The target is a putative secreted protein from Actinomycetes. Its binding site is a largely helical surface, with nonpolar side chains set among charged and polar ones, and the binder is a nanobody, numbered sequentially along its chain.

Target sequence: MAKPVRARRLTEDEGRRLLNYVRRGKQGTIRMRRAMITLASSSGTPAPSIARLVAADPDTVRDVIHDFNARGLAALGPS

Starting nanobody: QVQLVESGGGLVQAGGSLRLSCAASRSISSYNVVGWYRQAPGKQRELVADIFGDYLKTYADSVKGRFTIARDNAKNTAYLQMNSLKPEDTAVYYCNALKLSPDLGELWGQGTQVTVSS

Predicted structure:
């Protein structure tokens, strides 16, 4: 079976920035959605549950998590 | 629906300690971020501390080293341990919980007064 994917532990700066994107960002943007996925995964929500919460394909959620683990906040894309 | 109720506030002398509790009426484990805010008379509400999941704690600069946030999902409770209290910590303290969802579920408690006398 596939290995579960999870966002790595956040630094304090990453946590603050991701939360700011979620609370103060434009709703419906790709950046806000990616920030929500990353925060939820790092705080312990499994990828299948995140996919249901954000109404996204599970593969999309996994890709966002992998991209964050590889590139950090750059993975959220341009603002 | 989940309700948050703060307790543990009161009057304390400068240098003293208080422990605030935030009891949730139901499971809070689905709430990704729990935090404490405060509002002093005539000031804007400000962040005091957040905890993401069960590990990442962030603090306002003014309280770093004096305050500690924790959450206990089994008891549906969050805590703010406040040590070395100063008169400028006097405020109403509010518990906040954030659920990461398309509607961005956010809950606030009613607040508990903390008064620090010199």
């Amino acid at each position: 079976m596939a290995k579960p994917v999870r966002a790595r532990r956040l630094t304090e700066d990453e946590g603050r920035r991701l939360l700011n994107y979620v609370r103060r960002g434009k709703q419906g943007t790709i950046r806000m959605r990616r920030a929500m996925i990353t925060l939820a995964s790092s705080s312990g929500t499994p990828a299948p549950s995140i996919a249901r919460l954000v109404a996204a394909d599970p593969d999309t959620v996994r890709d966002v998590i992998h991209d964050f683990n590889a590139r950090g906040l750059a993975a959220l894309g341009p603002s | 629906q989940v309700q948050l109720v703060e307790s543990g506030g009161g009057l304390v002398q400068a240098g003293g300690s208080l422990r605030l509790s935030c009891a949730a009426s139901r499971s809070i484990s689905s709430y990704n971020v729990v935090g404490w805010y405060r509002q002093a008379p005539g000031k804007q509400r400000e962040l005091v501390a957040d905890i993401f999941g069960d590990y990442l704690k962030t603090y306002a600069d003014s309280v770093k080293g004096r305050f500690t946030i924790a959450r206990d999902n089994a008891k549906n409770t969050a805590y703010l341990q406040m040590n070395s209290l100063k008169p400028e910590d006097t405020a109403v303290y509010y518990c906040n919980a954030l659920k990461l969802s398309p509607d961005l579920g956010e809950l606030w408690g009613q607040g508990t007064q903390v008064t620090v006398s010199s």

At the start, binder V33, F52 and L100 cover the target's nonpolar patch of L19, L39 and A40. Binder Y37, N96, L98 and E106 surround target R23, while binder Y55 lies against target R9 and hydrogen-bonds to target S42 and the L10 backbone. All structures and effects on binding here are computed, not measured, and may be mistaken.

Each round modifies the best design so far, called the template, and substitutions carry forward only when the variant replaces it.

Round 1 tries F52W+N96L+S101N, and the calculation strongly disfavors it. In the template, binder F52 rests on target L19 and L39, binder N96 hydrogen-bonds to target R23, and binder S101 makes little contact. Tryptophan may crowd the patch, and a leucine side chain cannot hydrogen-bond, but the variant has no reliable pose to confirm either explanation.

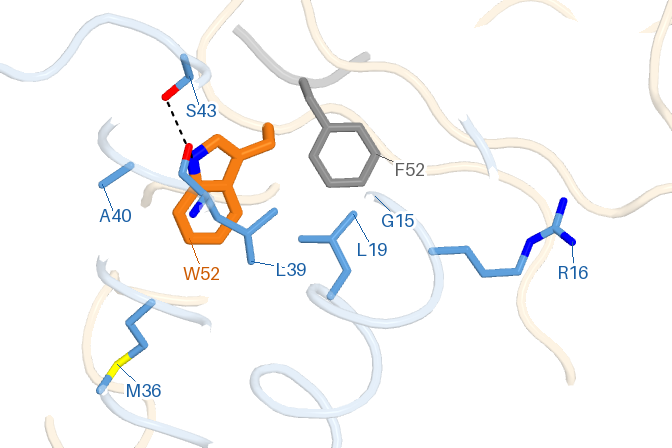
F52W near target L19, M36 and L39, with the old side chain in gray, the new one in orange and target residues in blue. Each close-up shows one of several predicted models, with close polar atoms joined by dashes; the text follows the consensus of the predictions, so the two can differ.

Round 2, Y55I+L98I+S101A, is predicted to bind worse. Its placement on the target is uncertain. Isoleucine lacks the ring and hydroxyl that binder Y55 presents to target R9, L10 and S42, a plausible cost, although altering binder L98 beside target R23 could also matter.

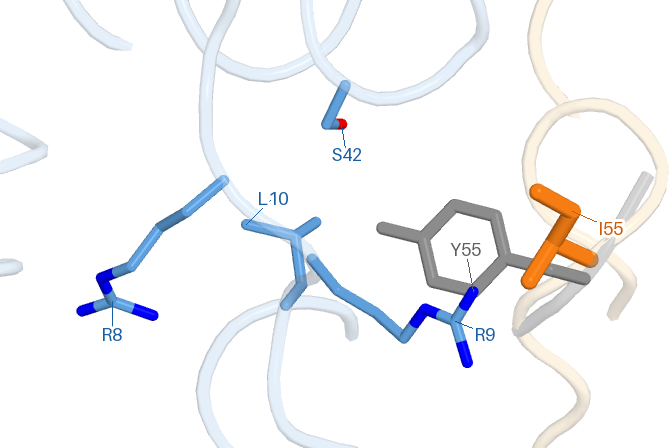
Y55I with target R8, R9, L10 and S42.

With V33F+Y59W+L100Y in round 3, the modelled interface deteriorates sharply. Binder V33 and L100 already sit against the target's nonpolar patch, and binder Y59 reaches target R16 through its backbone. Every substitution adds bulk, so crowding is possible, but no dependable complex emerges to show it.

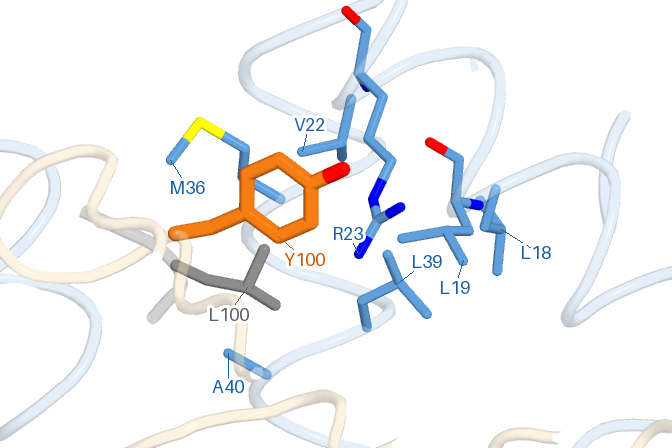
L100Y overlaid on the template's pose, near target M36, L39 and A40.

Round 4 makes L56F alone, and the variant is predicted to bind more tightly. In CDR2, leucine touches target L10 and T11, whereas phenylalanine reaches G15, L19 and L39. Binder D50 also gains contact with target L19. Better coverage of the nonpolar patch apparently outweighs losing the binder N32 hydrogen bond to target S43 and the binder K64 salt bridge to target E12. This becomes the template.

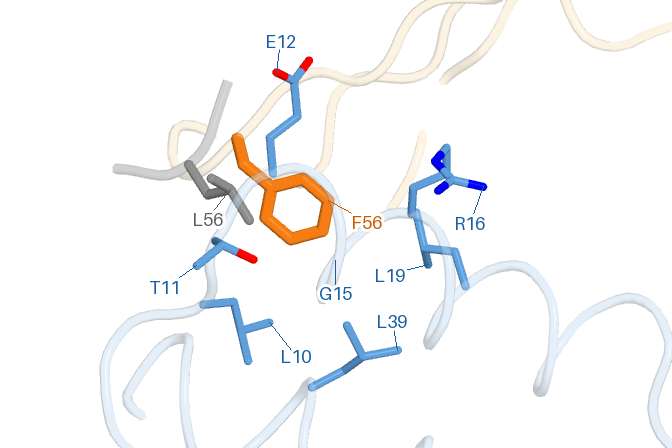
L56F among target L10, T11, G15, L19 and L39.

In round 5, D103L leaves the nanobody much less likely to bind, by the model. The CDR3 aspartate only grazes target Q27, and the variant cannot be placed with confidence. The contacts do not explain so large an effect.

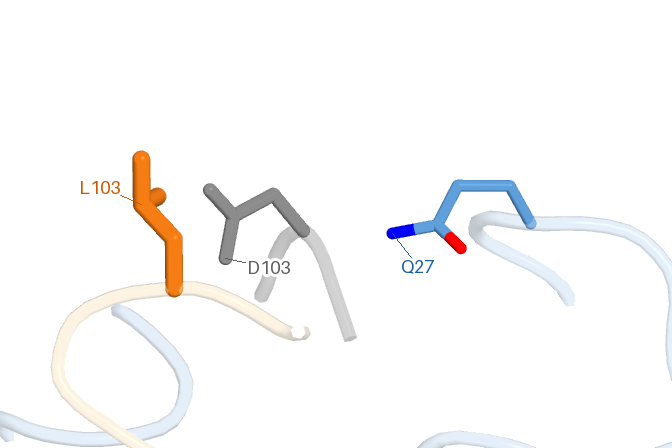
D103L overlaid on the template's pose, beside target Q27.

Round 6 combines D50T+F56L+L100N and is predicted to bind more weakly. Binder T50 loses the aspartate's salt bridge to target R23, and binder Y37 also lets go of that arginine. Binder L56 shifts to target L10, T11 and E12, while binder N100 gives up target L39 and hydrogen-bonds to the M36 backbone. Loosening around R23 is one likely cost.

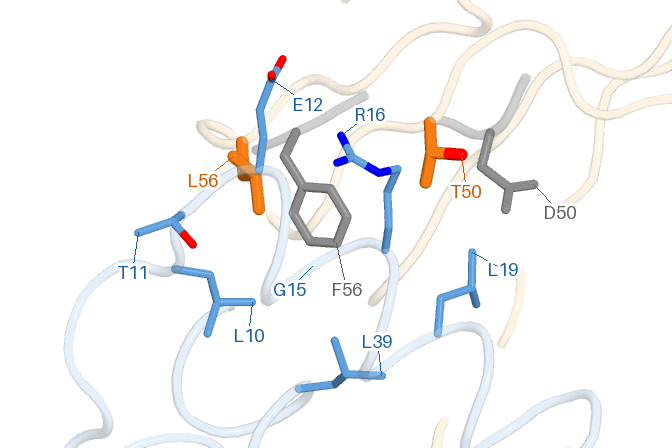
F56L and D50T with target L10, E12, L19 and L39.

Round 7 tests F52L, and predicted binding is essentially unchanged. Leucine keeps the contacts with target L39 and S43 but not L19, and binder N32 recovers its hydrogen bond to target S43. An aromatic ring seems unnecessary here. The template retains F52.

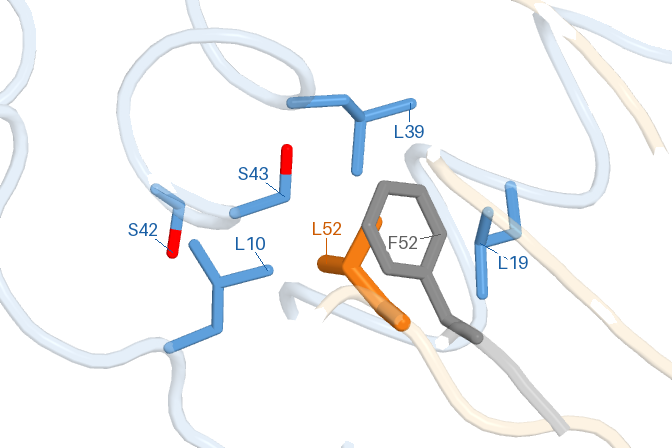
F52L near target L19, L39 and S43.

Y55W+K57T+L104G, in round 8, is heavily disfavored by the calculation. Tryptophan removes the hydroxyl of binder Y55, glycine removes the side chain lying on target V22, and binder K57 has only a glancing contact to lose. With no trustworthy pose, these effects cannot be separated.

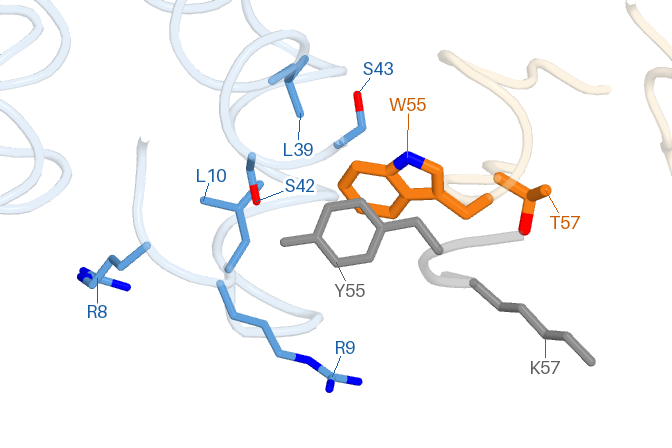
Y55W and K57T with target R9, L10, S42 and S43.

Round 9 brings F52L+T58V+P102A, and the modelled interface improves greatly. Binder L52 contacts target L39 and S43, and binder V58 rests on target R16 as threonine does. In CDR3, proline's contact with target L53 gives way to a backbone-to-backbone hydrogen bond, with alanine touching target V54. Binder N32 also gains a hydrogen bond to target T45. Alanine has the backbone NH that proline lacks, which may explain the gain, given that F52L alone is neutral, but P102A is not tested by itself. All three substitutions enter the template.

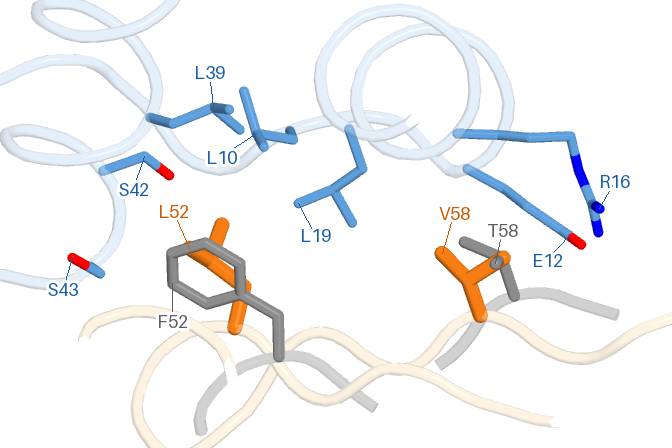
F52L and T58V with target R16, L19, L39 and S43.

Round 10, L52D+V58I+Y59F, is predicted to bind far worse. Aspartate puts a charge where binder L52 meets target L39, which is probably costly to bury. The other substitutions alter residues that contact target R16, and the new arrangement is too uncertain to assign blame.

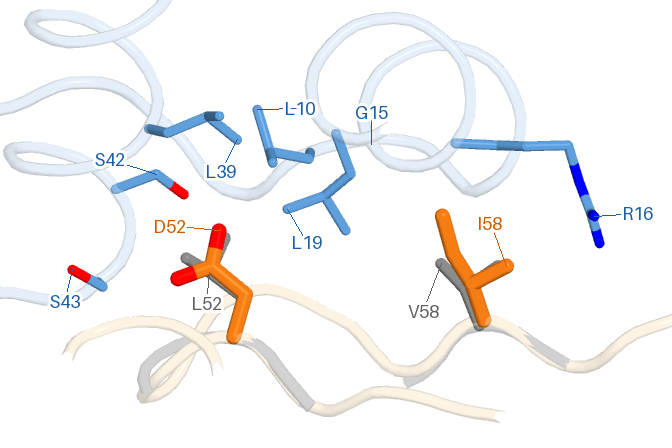
V58I and L52D overlaid on the template's pose, near target R16, L39 and S43.

For N32Q+Y55G+A102P in round 11, the model predicts weaker binding. Binder Q32 touches target A40 and S43 but loses asparagine's hydrogen bonds to S43 and T45. Glycine drops the tyrosine's contacts, and proline cannot keep the backbone bond to target L53. A new salt bridge from binder D54 to target R6 seems insufficient to compensate.

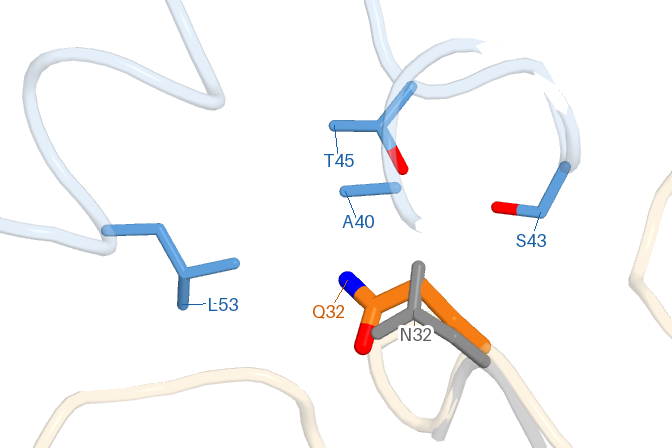
N32Q beside target A40, S43 and T45.

Round 12 introduces V34L+F56L+K57R, which the calculation favors. Binder position 34 has no stable target contact before or after, and binder R57 only brushes target E12. Back at leucine, binder position 56 keeps target L10 and E12 but releases T11, G15 and L19, while binder D50 regains target L19. These contacts offer no clear reason for the gain. The variant becomes the template.

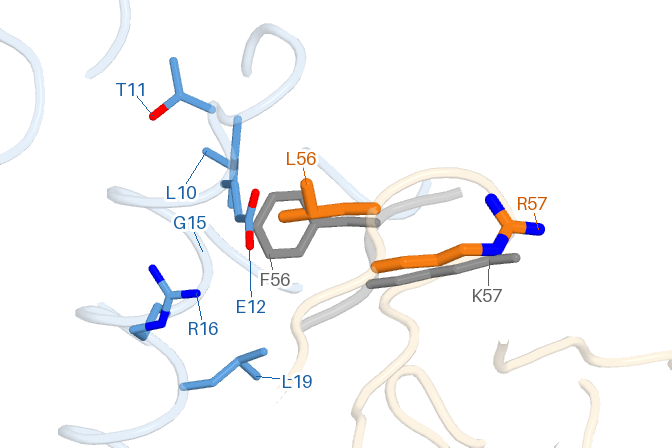
F56L and K57R with target L10, E12, G15 and L19.

In round 13, Y55F+K99R+A102L makes the modelled interface deteriorate. Binder F55 still lies on target R9 but no longer hydrogen-bonds to L10 or S42. Binder L102 preserves alanine's contacts, and binder position 99 hardly engages the target in either form. The missing hydroxyl is the likeliest cause.

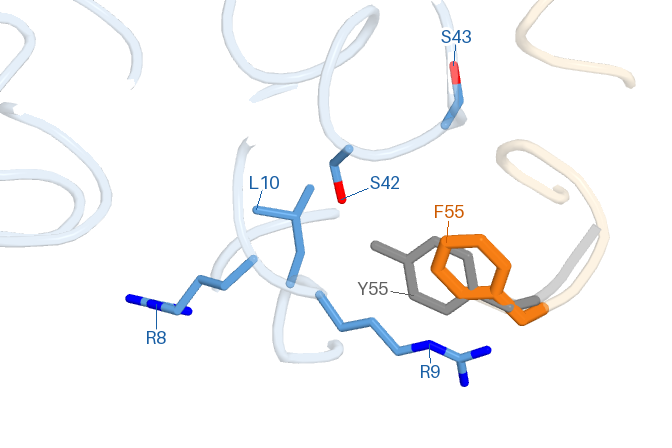
Y55F beside target R9, L10 and S42.

Round 14 tries L56T+R57Q+K99I, and the design is less likely to bind, by the model. Binder T56 hydrogen-bonds to the backbone of target L10, while binder Y55 loses its bonds to that backbone and to target S42. Threonine may be competing with the tyrosine. Binder positions 57 and 99 remain peripheral, although neighboring L98 comes away from target R23.

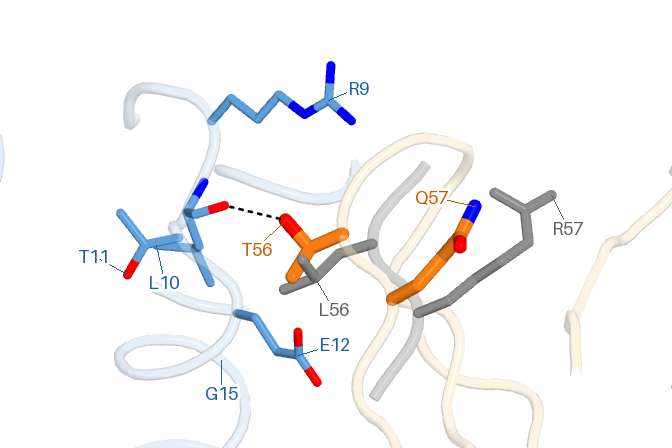
L56T and R57Q near target L10, T11 and E12.

G53P+L56S+N96Q, round 15, is predicted to bind much more weakly. Binder P53 gains target L39 and binder Q96 keeps the bond to target R23, but serine loses leucine's hold on target L10 and E12. Binder N32 also loses its hydrogen bonds, and binder L52 moves off target L39, suggesting that a reshaped CDR2 disturbs its surroundings.

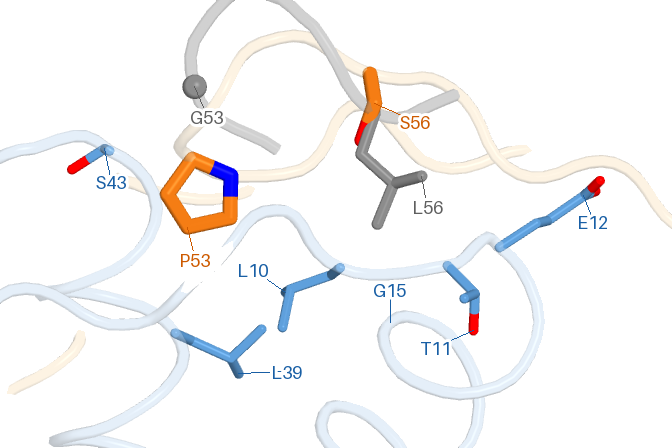
L56S and G53P with target L10, E12, L39 and S43.

Round 16 makes only Y59Q, and the modelled interface deteriorates severely. The binder's backbone hydrogen bond to target R16 disappears, leaving glutamine skimming target E12. Binder R57 moves onto target G15 and L19, while binder V33 and D50 lose that leucine. Although the original contact uses the backbone, the tyrosine ring may help hold this segment in position.

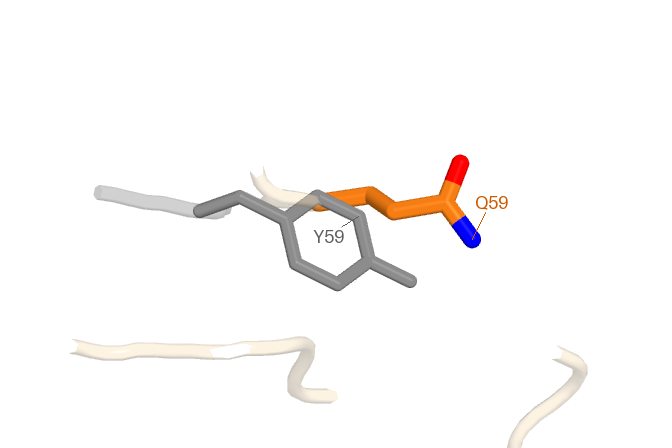
Y59Q, with no target residue near enough to be drawn.

In round 17, Y55G alone is predicted to bind worse. Glycine keeps none of the tyrosine's contacts with target R9, L10 and S42, and binder L52 separates from target L39 and S43. This isolates the value of Y55, which appears to support nearby packing as well as its own.

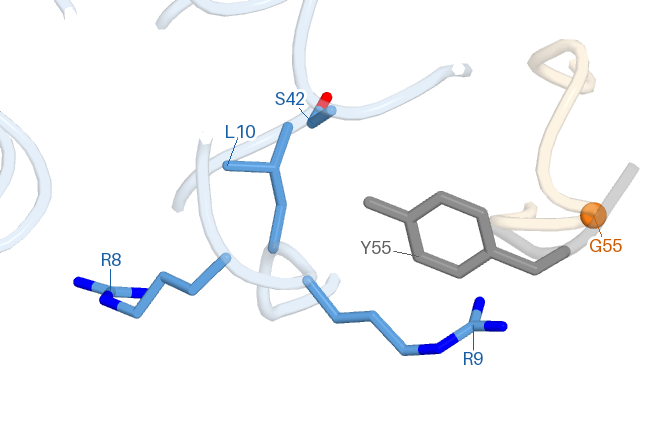
Y55G with target R8, R9, L10 and S42.

Round 18 tests V33M+D50E+G53Y, and the calculation strongly disfavors it. Binder M33 and E50 keep their predecessors' contacts, and binder Y53 adds contact with target A40 and S43 and a hydrogen bond to T45. However, binder N32 loses its bonds to target S43 and T45, and binder L52 loses target S43. The tyrosine may displace better-suited partners.

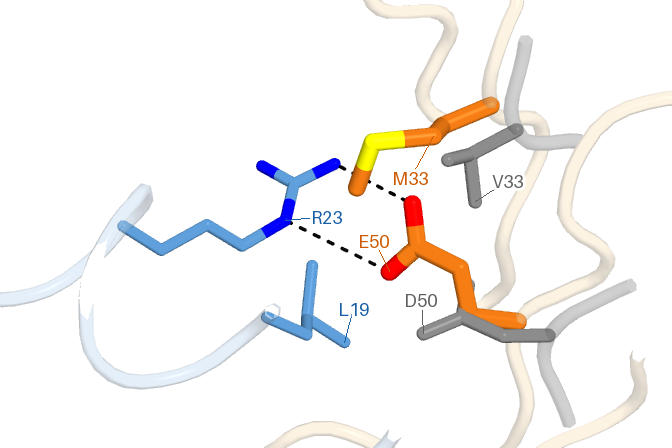
D50E and V33M beside target L19 and R23.

The best design overall comes from round 12 and is predicted to bind far better than the start. It carries V34L+F52L+K57R+T58V+P102A, with binder position 56 back at its original leucine.

Final nanobody: QVQLVESGGGLVQAGGSLRLSCAASRSISSYNVLGWYRQAPGKQRELVADILGDYLRVYADSVKGRFTIARDNAKNTAYLQMNSLKPEDTAVYYCNALKLSADLGELWGQGTQVTVSS

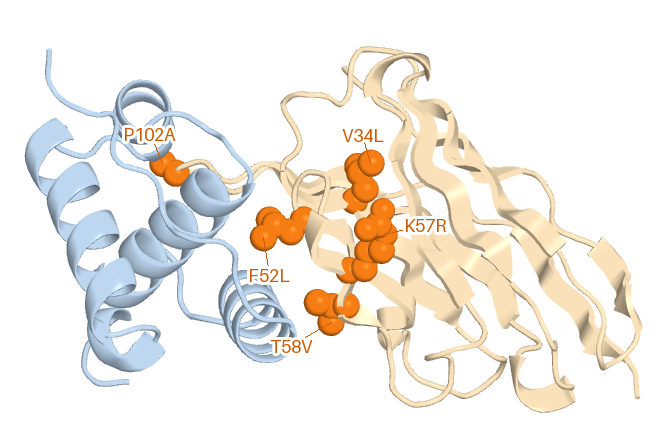
The final complex, with the target in pale blue, the binder in pale orange and side chains that differ from the start as orange spheres.

Against this target, the predictions favor nonpolar coverage bordered by well-placed polar groups. Binder V33, L52 and L100 cover target L19, L39 and A40, and binder L104 covers target V22. Leucine or phenylalanine serves at binder positions 52 and 56. Target R23 is met by the binder's acidic D50 and E106 and hydrogen-bonding Y37 and N96. At the edges, the favored binder has Y55 bonding to target L10 and S42, N32 bonding to target S43 and T45, and a backbone NH at position 102, supplied by alanine, available to target L53.

Single substitutions argue most directly for keeping binder Y55, Y59 and D103. The combined rounds suggest, less certainly, avoiding a charge at binder position 52, small polar residues at 56, proline at 102, replacement of G53 and extra bulk over the nonpolar patch. In these predictions, a new contact often fails to make up for the ones it displaces.